# Reshaping a minibinder for pyruvate synthase subunit porA

The target, pyruvate synthase subunit porA: MRKQRTMDGNTAAAYISYAFTEVAAIYPITPSSTMAELVDEWSSAGKENLFGKKVKVVEMQSEAGAAGTVHGSLRAGALTSTYTASQGLLLMIPNMYKIAGELLPTVFHVSARTISAASLNIFGDHSDVMAARQTGFVMLAEGSVQEVMDLSAVAHLSTLKGRLPFINFLMALERATNFKKSKCSITQN

The starting minibinder: QRDPVDRYLRRLRRLRDDADNPEIAAFLSRLLRRIEDAEDEEGDDDDVFDNLPEIFLEDFVEQFADDDDPIIQRMVAALDTWLERQQ

Computed backbone of the complex, before any changes:
């Protein structure tokens, strides 16, 4: 049997982000809560980040509250992350303008909504992300779980070098896991 | 079987080419070179992917070891410590 690795894109983003994060400011309401739940579970289990400490999880009562906490935590000098869906991202925009205008390094991990049959819903998802991009955040978009593993790490390193906040947007990842196993191994030549 | 690796590299190259910040573009160019060099040295793409976070971390430490930013210094120190523990 060939080596196969199957992983949810939300799990991959949360796994990488945990390593680079000191503080996670979250609003734990579905659908964005999969990544936030994983970070919370790993923190409660004592998983260590790159700094030898568990991630400090701060639960807020709204996406706007979580984004405001990210802003305050970044100003205090903590490596801070948050996790949301594209709909919740709109509530974060006022704080995202502040974060980008102050050149604070951070990564917002954003999952796409389930694609509906209506083209208007698809347009709404892109409009939400494009509106947030206008804040000055740099956007990365992933179309596979393997891309999430690598580009999430790139985001966390690039935000530090560039002093520009990033959106890590997880596109179409449930399709990669919904219909058949994806081969995660890579063959050269 | 090569599609996942090619897609990763293509997306990294697109990010580099689309970056408005020259320092981000230079970092991504160096990272792409490290990934390609690691593949040549090991000859097994599976090992490269399994160690891809280490490649990213090593590249960051090498490039930013002398950076003055306290946040970057803290990240470099953490990455050095983590990389040592992986021995």
């Amino acid at each position: 049997m060939r080596k196969q690795r199957t992983m949810d894109g939300n799990t991959a983003a949360a796994y990488i982000s945990y390593a680079f994060t000191e503080v996670a400011a979250i609003y734990p309401i579905t659908p964005s809560s999969t990544m936030a739940e994983l970070v919370d579970e790993w923190s409660s289990a004592g998983k260590e980040n790159l700094f030898g400490k568990k991630v400090k999880v701060v639960e807020m009562q709204s996406e706007a509250g979580a984004a405001g906490t990210v802003h305050g935590s970044l100003r205090a000098g903590a490596l801070t992350s948050t996790y949301t869906a594209s709909q919740g991202l709109l509530l974060m925009i006022p704080n995202m303008y502040k974060i980008a205008g102050e050149l604070l390094p951070t990564v917002f991990h954003v999952s796409a909504r389930t694609i509906s049959a209506a083209s208007l819903n698809i347009f709404g998802d892109h409009s939400d992300v494009m509106a947030a991009r206008q804040t000055g955040f740099v956007m990365l978009a992933e179309g596979s779980v393997q891309e999430v593993m690598d580009l999430s790490a790139v985001a966390h390193l690039s935000t530090l070098k560039g002093r520009l906040p990033f959106i890590n947007f997880l596109m179409a990842l449930e399709r990669a896991t919904n219909f058949k196993k994806s081969k995660c191994s890579i063959t050269q030549n | 079987q090569r599609d996942p690796v090619d897609r990763y590299l293509r997306r990294l190259r697109r990010l580099r080419d689309d970056a408005d910040n020259p320092e981000i573009a230079a970092f991504l160019s160096r990272l792409l070179r490290r990934i390609e060099d690691a593949e040549d040295e090991e000859g097994d793409d599976d090992d490269v992917f399994d160690n891809l976070p280490e490649i990213f971390l090593e590249d960051f430490v090498e490039q930013f070891a002398d950076d003055d930013d306290p946040i970057i210094q803290r990240m470099v120190a953490a990455l050095d410590t983590w990389l040592e523990r992986q021995q």

All structures and binding outcomes here are model predictions, and experiments might show something different.

## Helices 1 to 3 against the target's helical face

Do Y8F, E23G and F49L make the binder–target association less stable? No, it is predicted to become much more stable. Losing the hydroxyl at position 8 in helix 1 plausibly suits the target's greasy L151, which F8 now meets alongside D150. G23, like E23, only grazes target K161, and L49 gives up F49's contact with target Q146. The pose shifts, bringing binder L12 against target V154 and binder L15 against target F166. No single change can take the credit, and this variant becomes the template, the design that further changes build on.

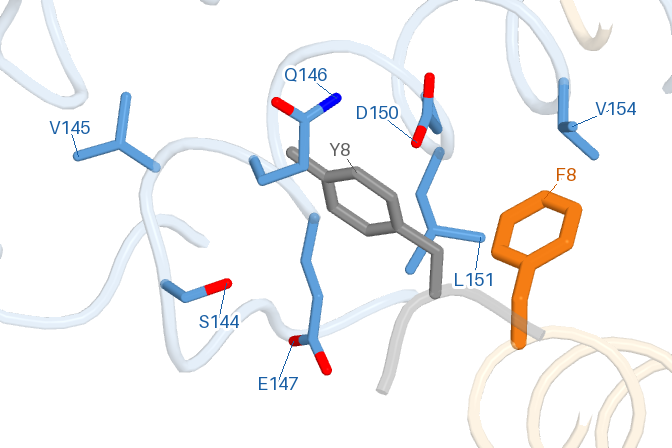
Y8F near target D150, L151 and V154, with the old side chain gray, the new one orange and target residues blue. These views use one predicted model apiece and draw its polar contacts as dashes; the discussion ignores those that don't recur across predictions.

Do I24L, D46E and Q63E compromise recognition of the target? Yes, predicted recognition suffers badly. In helix 2, I24 rests against target G162 and F166, whereas L24 meets V138 instead. E46 loses a faint contact with target K180, and binder R11 loses its hydrogen bond to the backbone of target A141. E63 gains a salt bridge to target K161, but the combination is dropped.

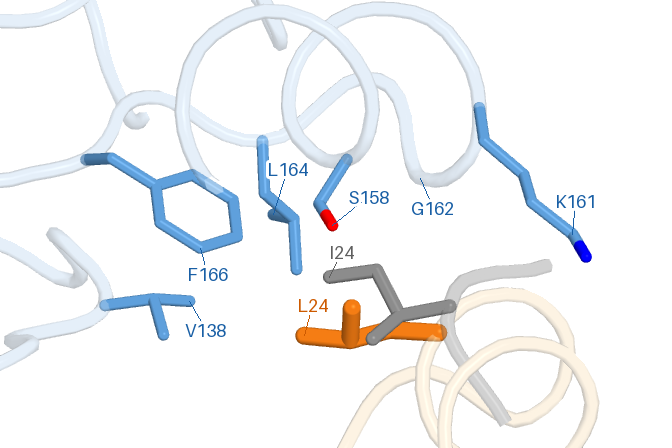
I24L among target V138, G162 and F166.

## Helix 3 and the end of helix 4

Should L57F be avoided? No, it boosts predicted binding. L57 in helix 3 already touches target F20 and I186, and the larger ring keeps both while reaching L157, probably filling this hydrophobic patch better. Binder R11 also gains contact with target L151. F57 joins the template.

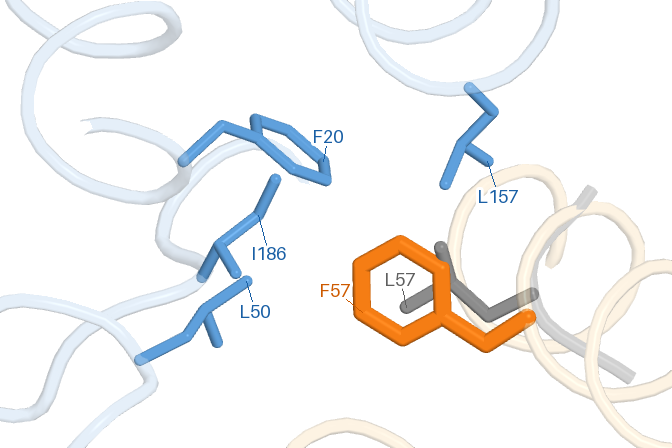
L57F with target F20, L157 and I186.

Does R85N weaken the association? No, computed stability is about the same. Neither side chain, near the end of helix 4, holds a steady contact with the target, and the template keeps R85.

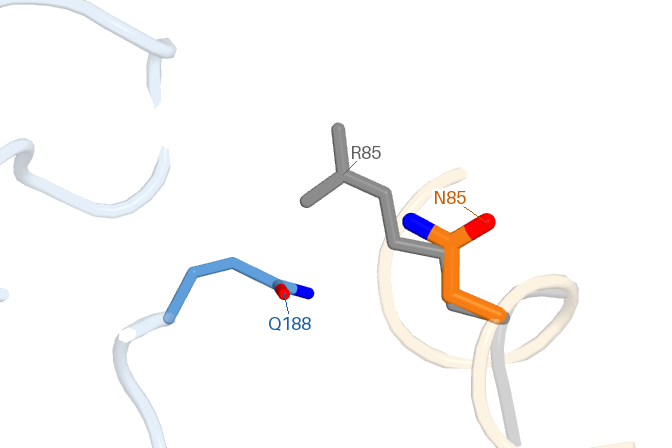
R85N near target Q188.

Does P53A compromise recognition? Yes, severely, according to the prediction. P53 in helix 3 lies against target K183, while alanine merely brushes S185. Proline's rigid ring may supply both contact surface and local shape. A new salt bridge between binder R7 and target E147 does not compensate, so P53 stays.

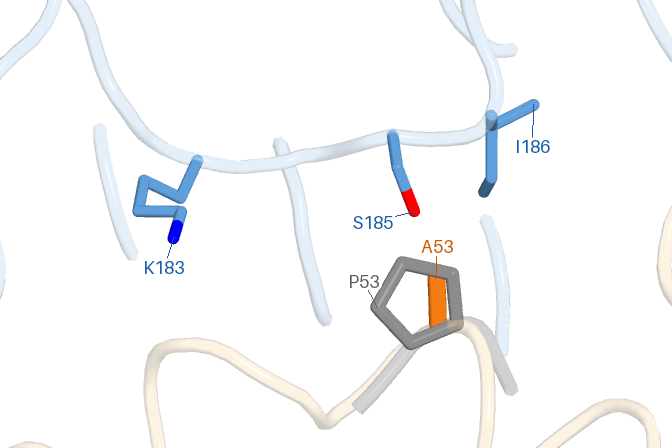
P53A beside target K183, S185 and I186.

Should R11K, F60Y and F64N be avoided as a set? Not necessarily; together they are predicted to be neutral. K11 preserves arginine's bonds to target E147 and the A141 backbone. Y60 keeps target L157 but trades L160 for K161, and N64 adds a hydrogen bond to that lysine. Gains and losses could be cancelling, and the template is unchanged.

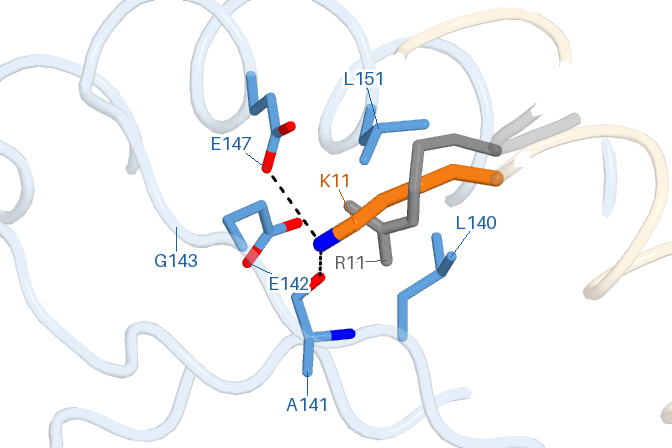
R11K with target A141, E147 and L151.

Does R85F make the association less stable? Yes, predicted stability falls sharply, and the model cannot place the binder with confidence. R85 has no steady target contact to lose, so the contacts do not explain this. The variant is set aside.

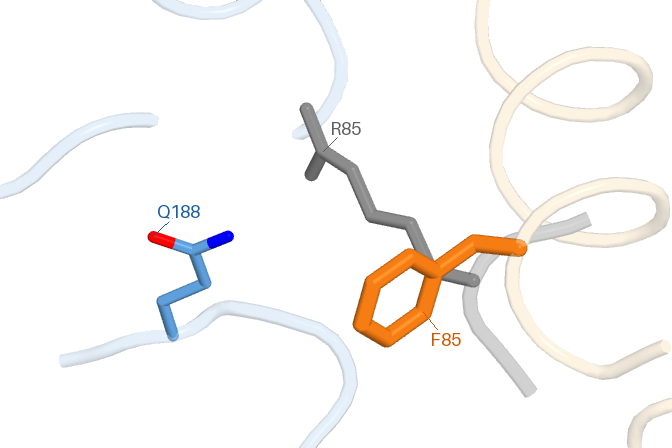
R85F near target Q188, with the variant overlaid on the template's pose.

## Around target K161 and D150

Does F64N alone compromise recognition? No, modelled recognition improves. F64 in helix 3 simply leans on target K161, while asparagine keeps that contact and adds a hydrogen bond, likely a better match for lysine's charged tip. Binder F60 now reaches K161 too, although binder R30 brings a like charge nearby. N64 enters the template, and its benefit suggests that R11K, F60Y or both offset it earlier.

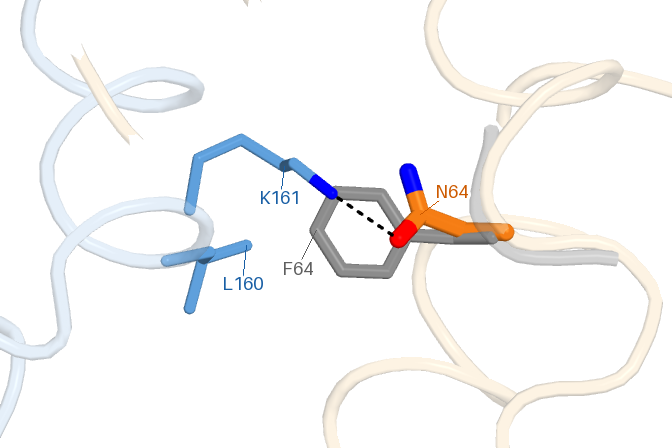
F64N beside target L160 and K161.

Should L52M be avoided? Not necessarily; expected binding hardly moves. Both nonpolar side chains sit against target D150 from helix 3, so methionine seems to offer nothing new. L52 remains.

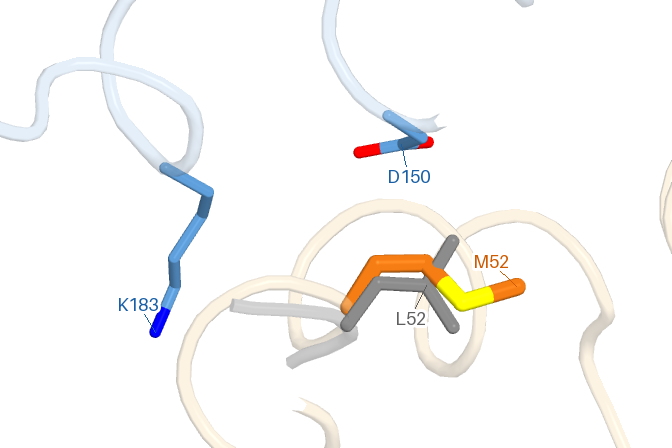
L52M near target D150 and K183.

Does F60H destabilize the association? Yes, the predicted loss is large, and no reliable pose emerges. From helix 3, F60 covers target L157, L160 and K161. Histidine is smaller and more polar, and presumably a poor partner for those leucines. The template keeps F60.

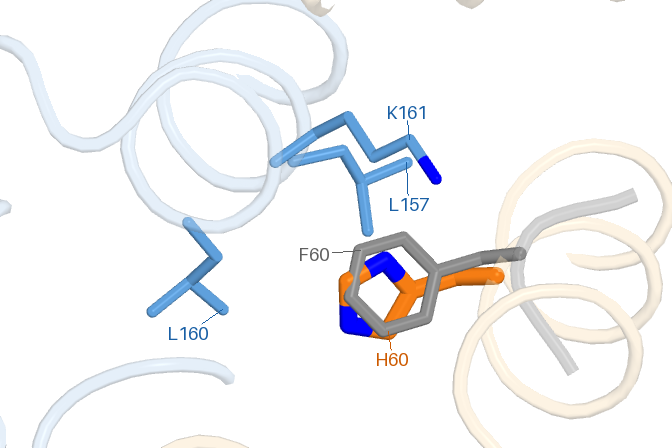
F60H with target L157, L160 and K161.

Does G23M compromise recognition? No, predicted recognition is essentially unaffected. Glycine in helix 2 only skims target K161, and methionine adds just a light touch on G162, apparently too peripheral to matter. G23 stays.

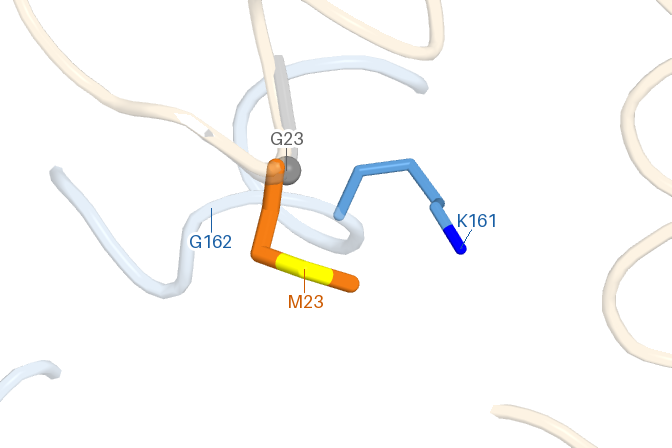
G23M near target K161 and G162.

## Helix 1 beside target E147 and L151

Should F8L be avoided? Not necessarily; it is computed to be neutral. Leucine reaches target D150 and L151 more weakly than the ring does. Contacts shift elsewhere too: binder L52 leaves target D150, for example, while binder E54 gains a salt bridge to target R2. These shifts may balance out, and F8 is retained.

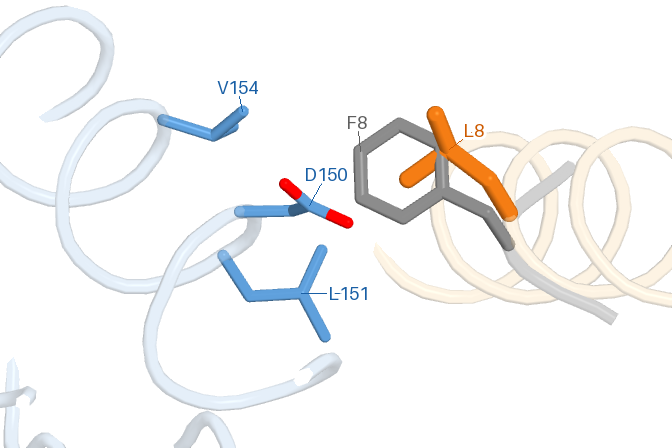
F8L with target D150, L151 and V154.

Does R7L make the association less stable? No, modelled stability is much the same. Leucine gives up R7's salt bridge to target E147 and finds no steady partner. The bridge may be dispensable because binder R11 also pairs with E147. The template keeps R7.

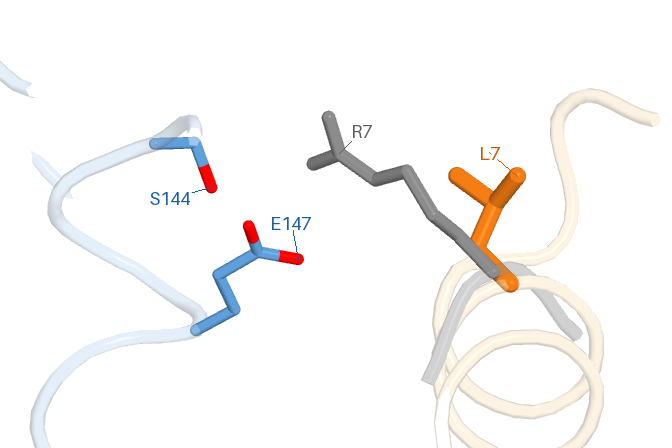
R7L near target S144 and E147.

## Helix 4 and the flanking helices

Do D46R, D50Q and M75E compromise recognition? Yes, predicted recognition deteriorates greatly. In helix 3, D46 and D50 form salt bridges with target K180 and R2, and their replacements lose both. In helix 4, M75 nestles among target F20, F51, L157 and L160, whereas glutamate keeps only F20 and L160 and puts a charge in oily surroundings. Any of these changes could contribute, and none is kept.

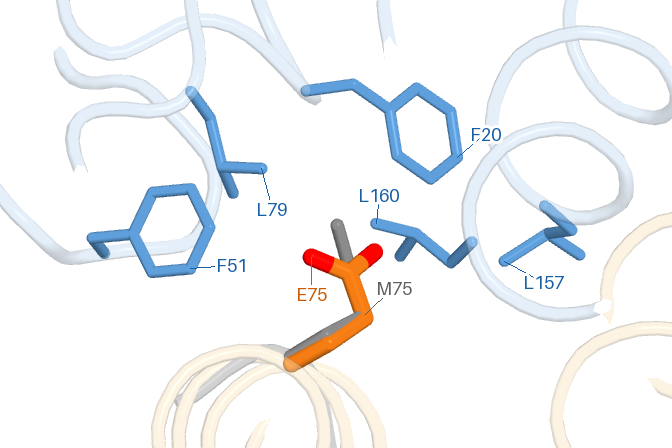
M75E among target F20, F51, L157 and L160.

Should F60W, I71T and M75F be avoided? As a set, yes; predicted binding drops steeply. W60 keeps the target's L157 and L160 but loses K161. I71 lies against target G77 and L79, while the smaller, polar threonine makes only glancing contacts. F75 exchanges target L157 for L79, and binder I72 loses target L160. Bulkier rings may disturb the fit, but their effect cannot be separated from that of I71T. The template stands.

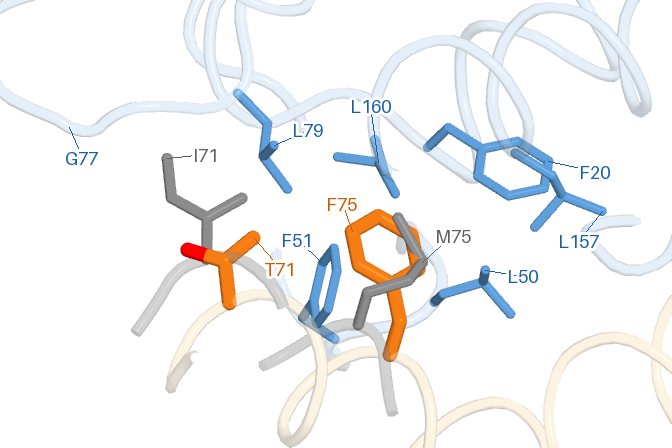
M75F and I71T near target F20, F51, G77, L79, L157 and L160.

Does A26G make the association less stable? No, predicted stability is about level. Neither residue makes a steady target contact from this spot in helix 2, and A26 is kept.

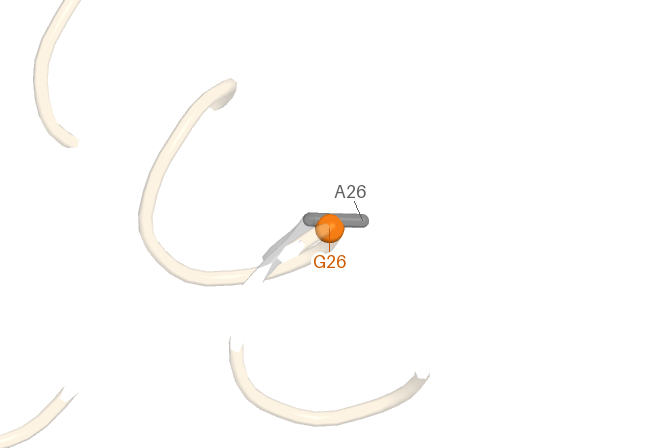
A26G, with no target residue close enough to be drawn.

## What this target wants

The best design carries Y8F, E23G, F49L, L57F and F64N. It is predicted to bind far better than the start, with a confidently modelled interface.

Its sequence: QRDPVDRFLRRLRRLRDDADNPGIAAFLSRLLRRIEDAEDEEGDDDDVLDNLPEIFFEDFVEQNADDDDPIIQRMVAALDTWLERQQ

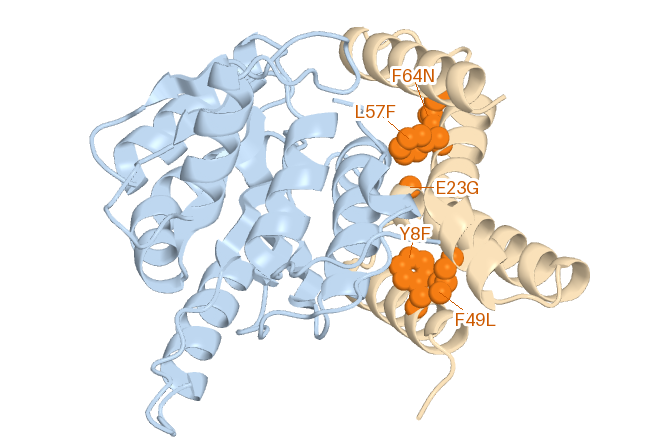
The final complex, with the target pale blue, the binder pale orange and side chains that differ from the start as orange spheres.

The predictions favor close hydrophobic coverage of target F20, F51, L157 and L160, supplied by the binder's F57, F60 and M75. The binder's I71 covers target L79, its L15 and I24 meet target F166, and its P53 is worth preserving. Binder position 8 accepts phenylalanine or leucine beside target L151.

Around these patches, the predictions favor polar partners, most clearly asparagine at binder position 64 for target K161. The best design also keeps a positive side chain at 11 for target E147 and the A141 backbone, and acids at 46 and 50 for target K180 and R2, though these were never changed in isolation.

Binder positions 7, 23, 26 and 52 tolerate the replacements tried. The predictions argue against P53A, F60H and R85F individually, the last showing that even a position without steady contacts can matter. They also counsel caution with I24L, polar residues at 71, a charge at 75, and bulkier side chains at 60 and 75, though that evidence comes only from combined changes.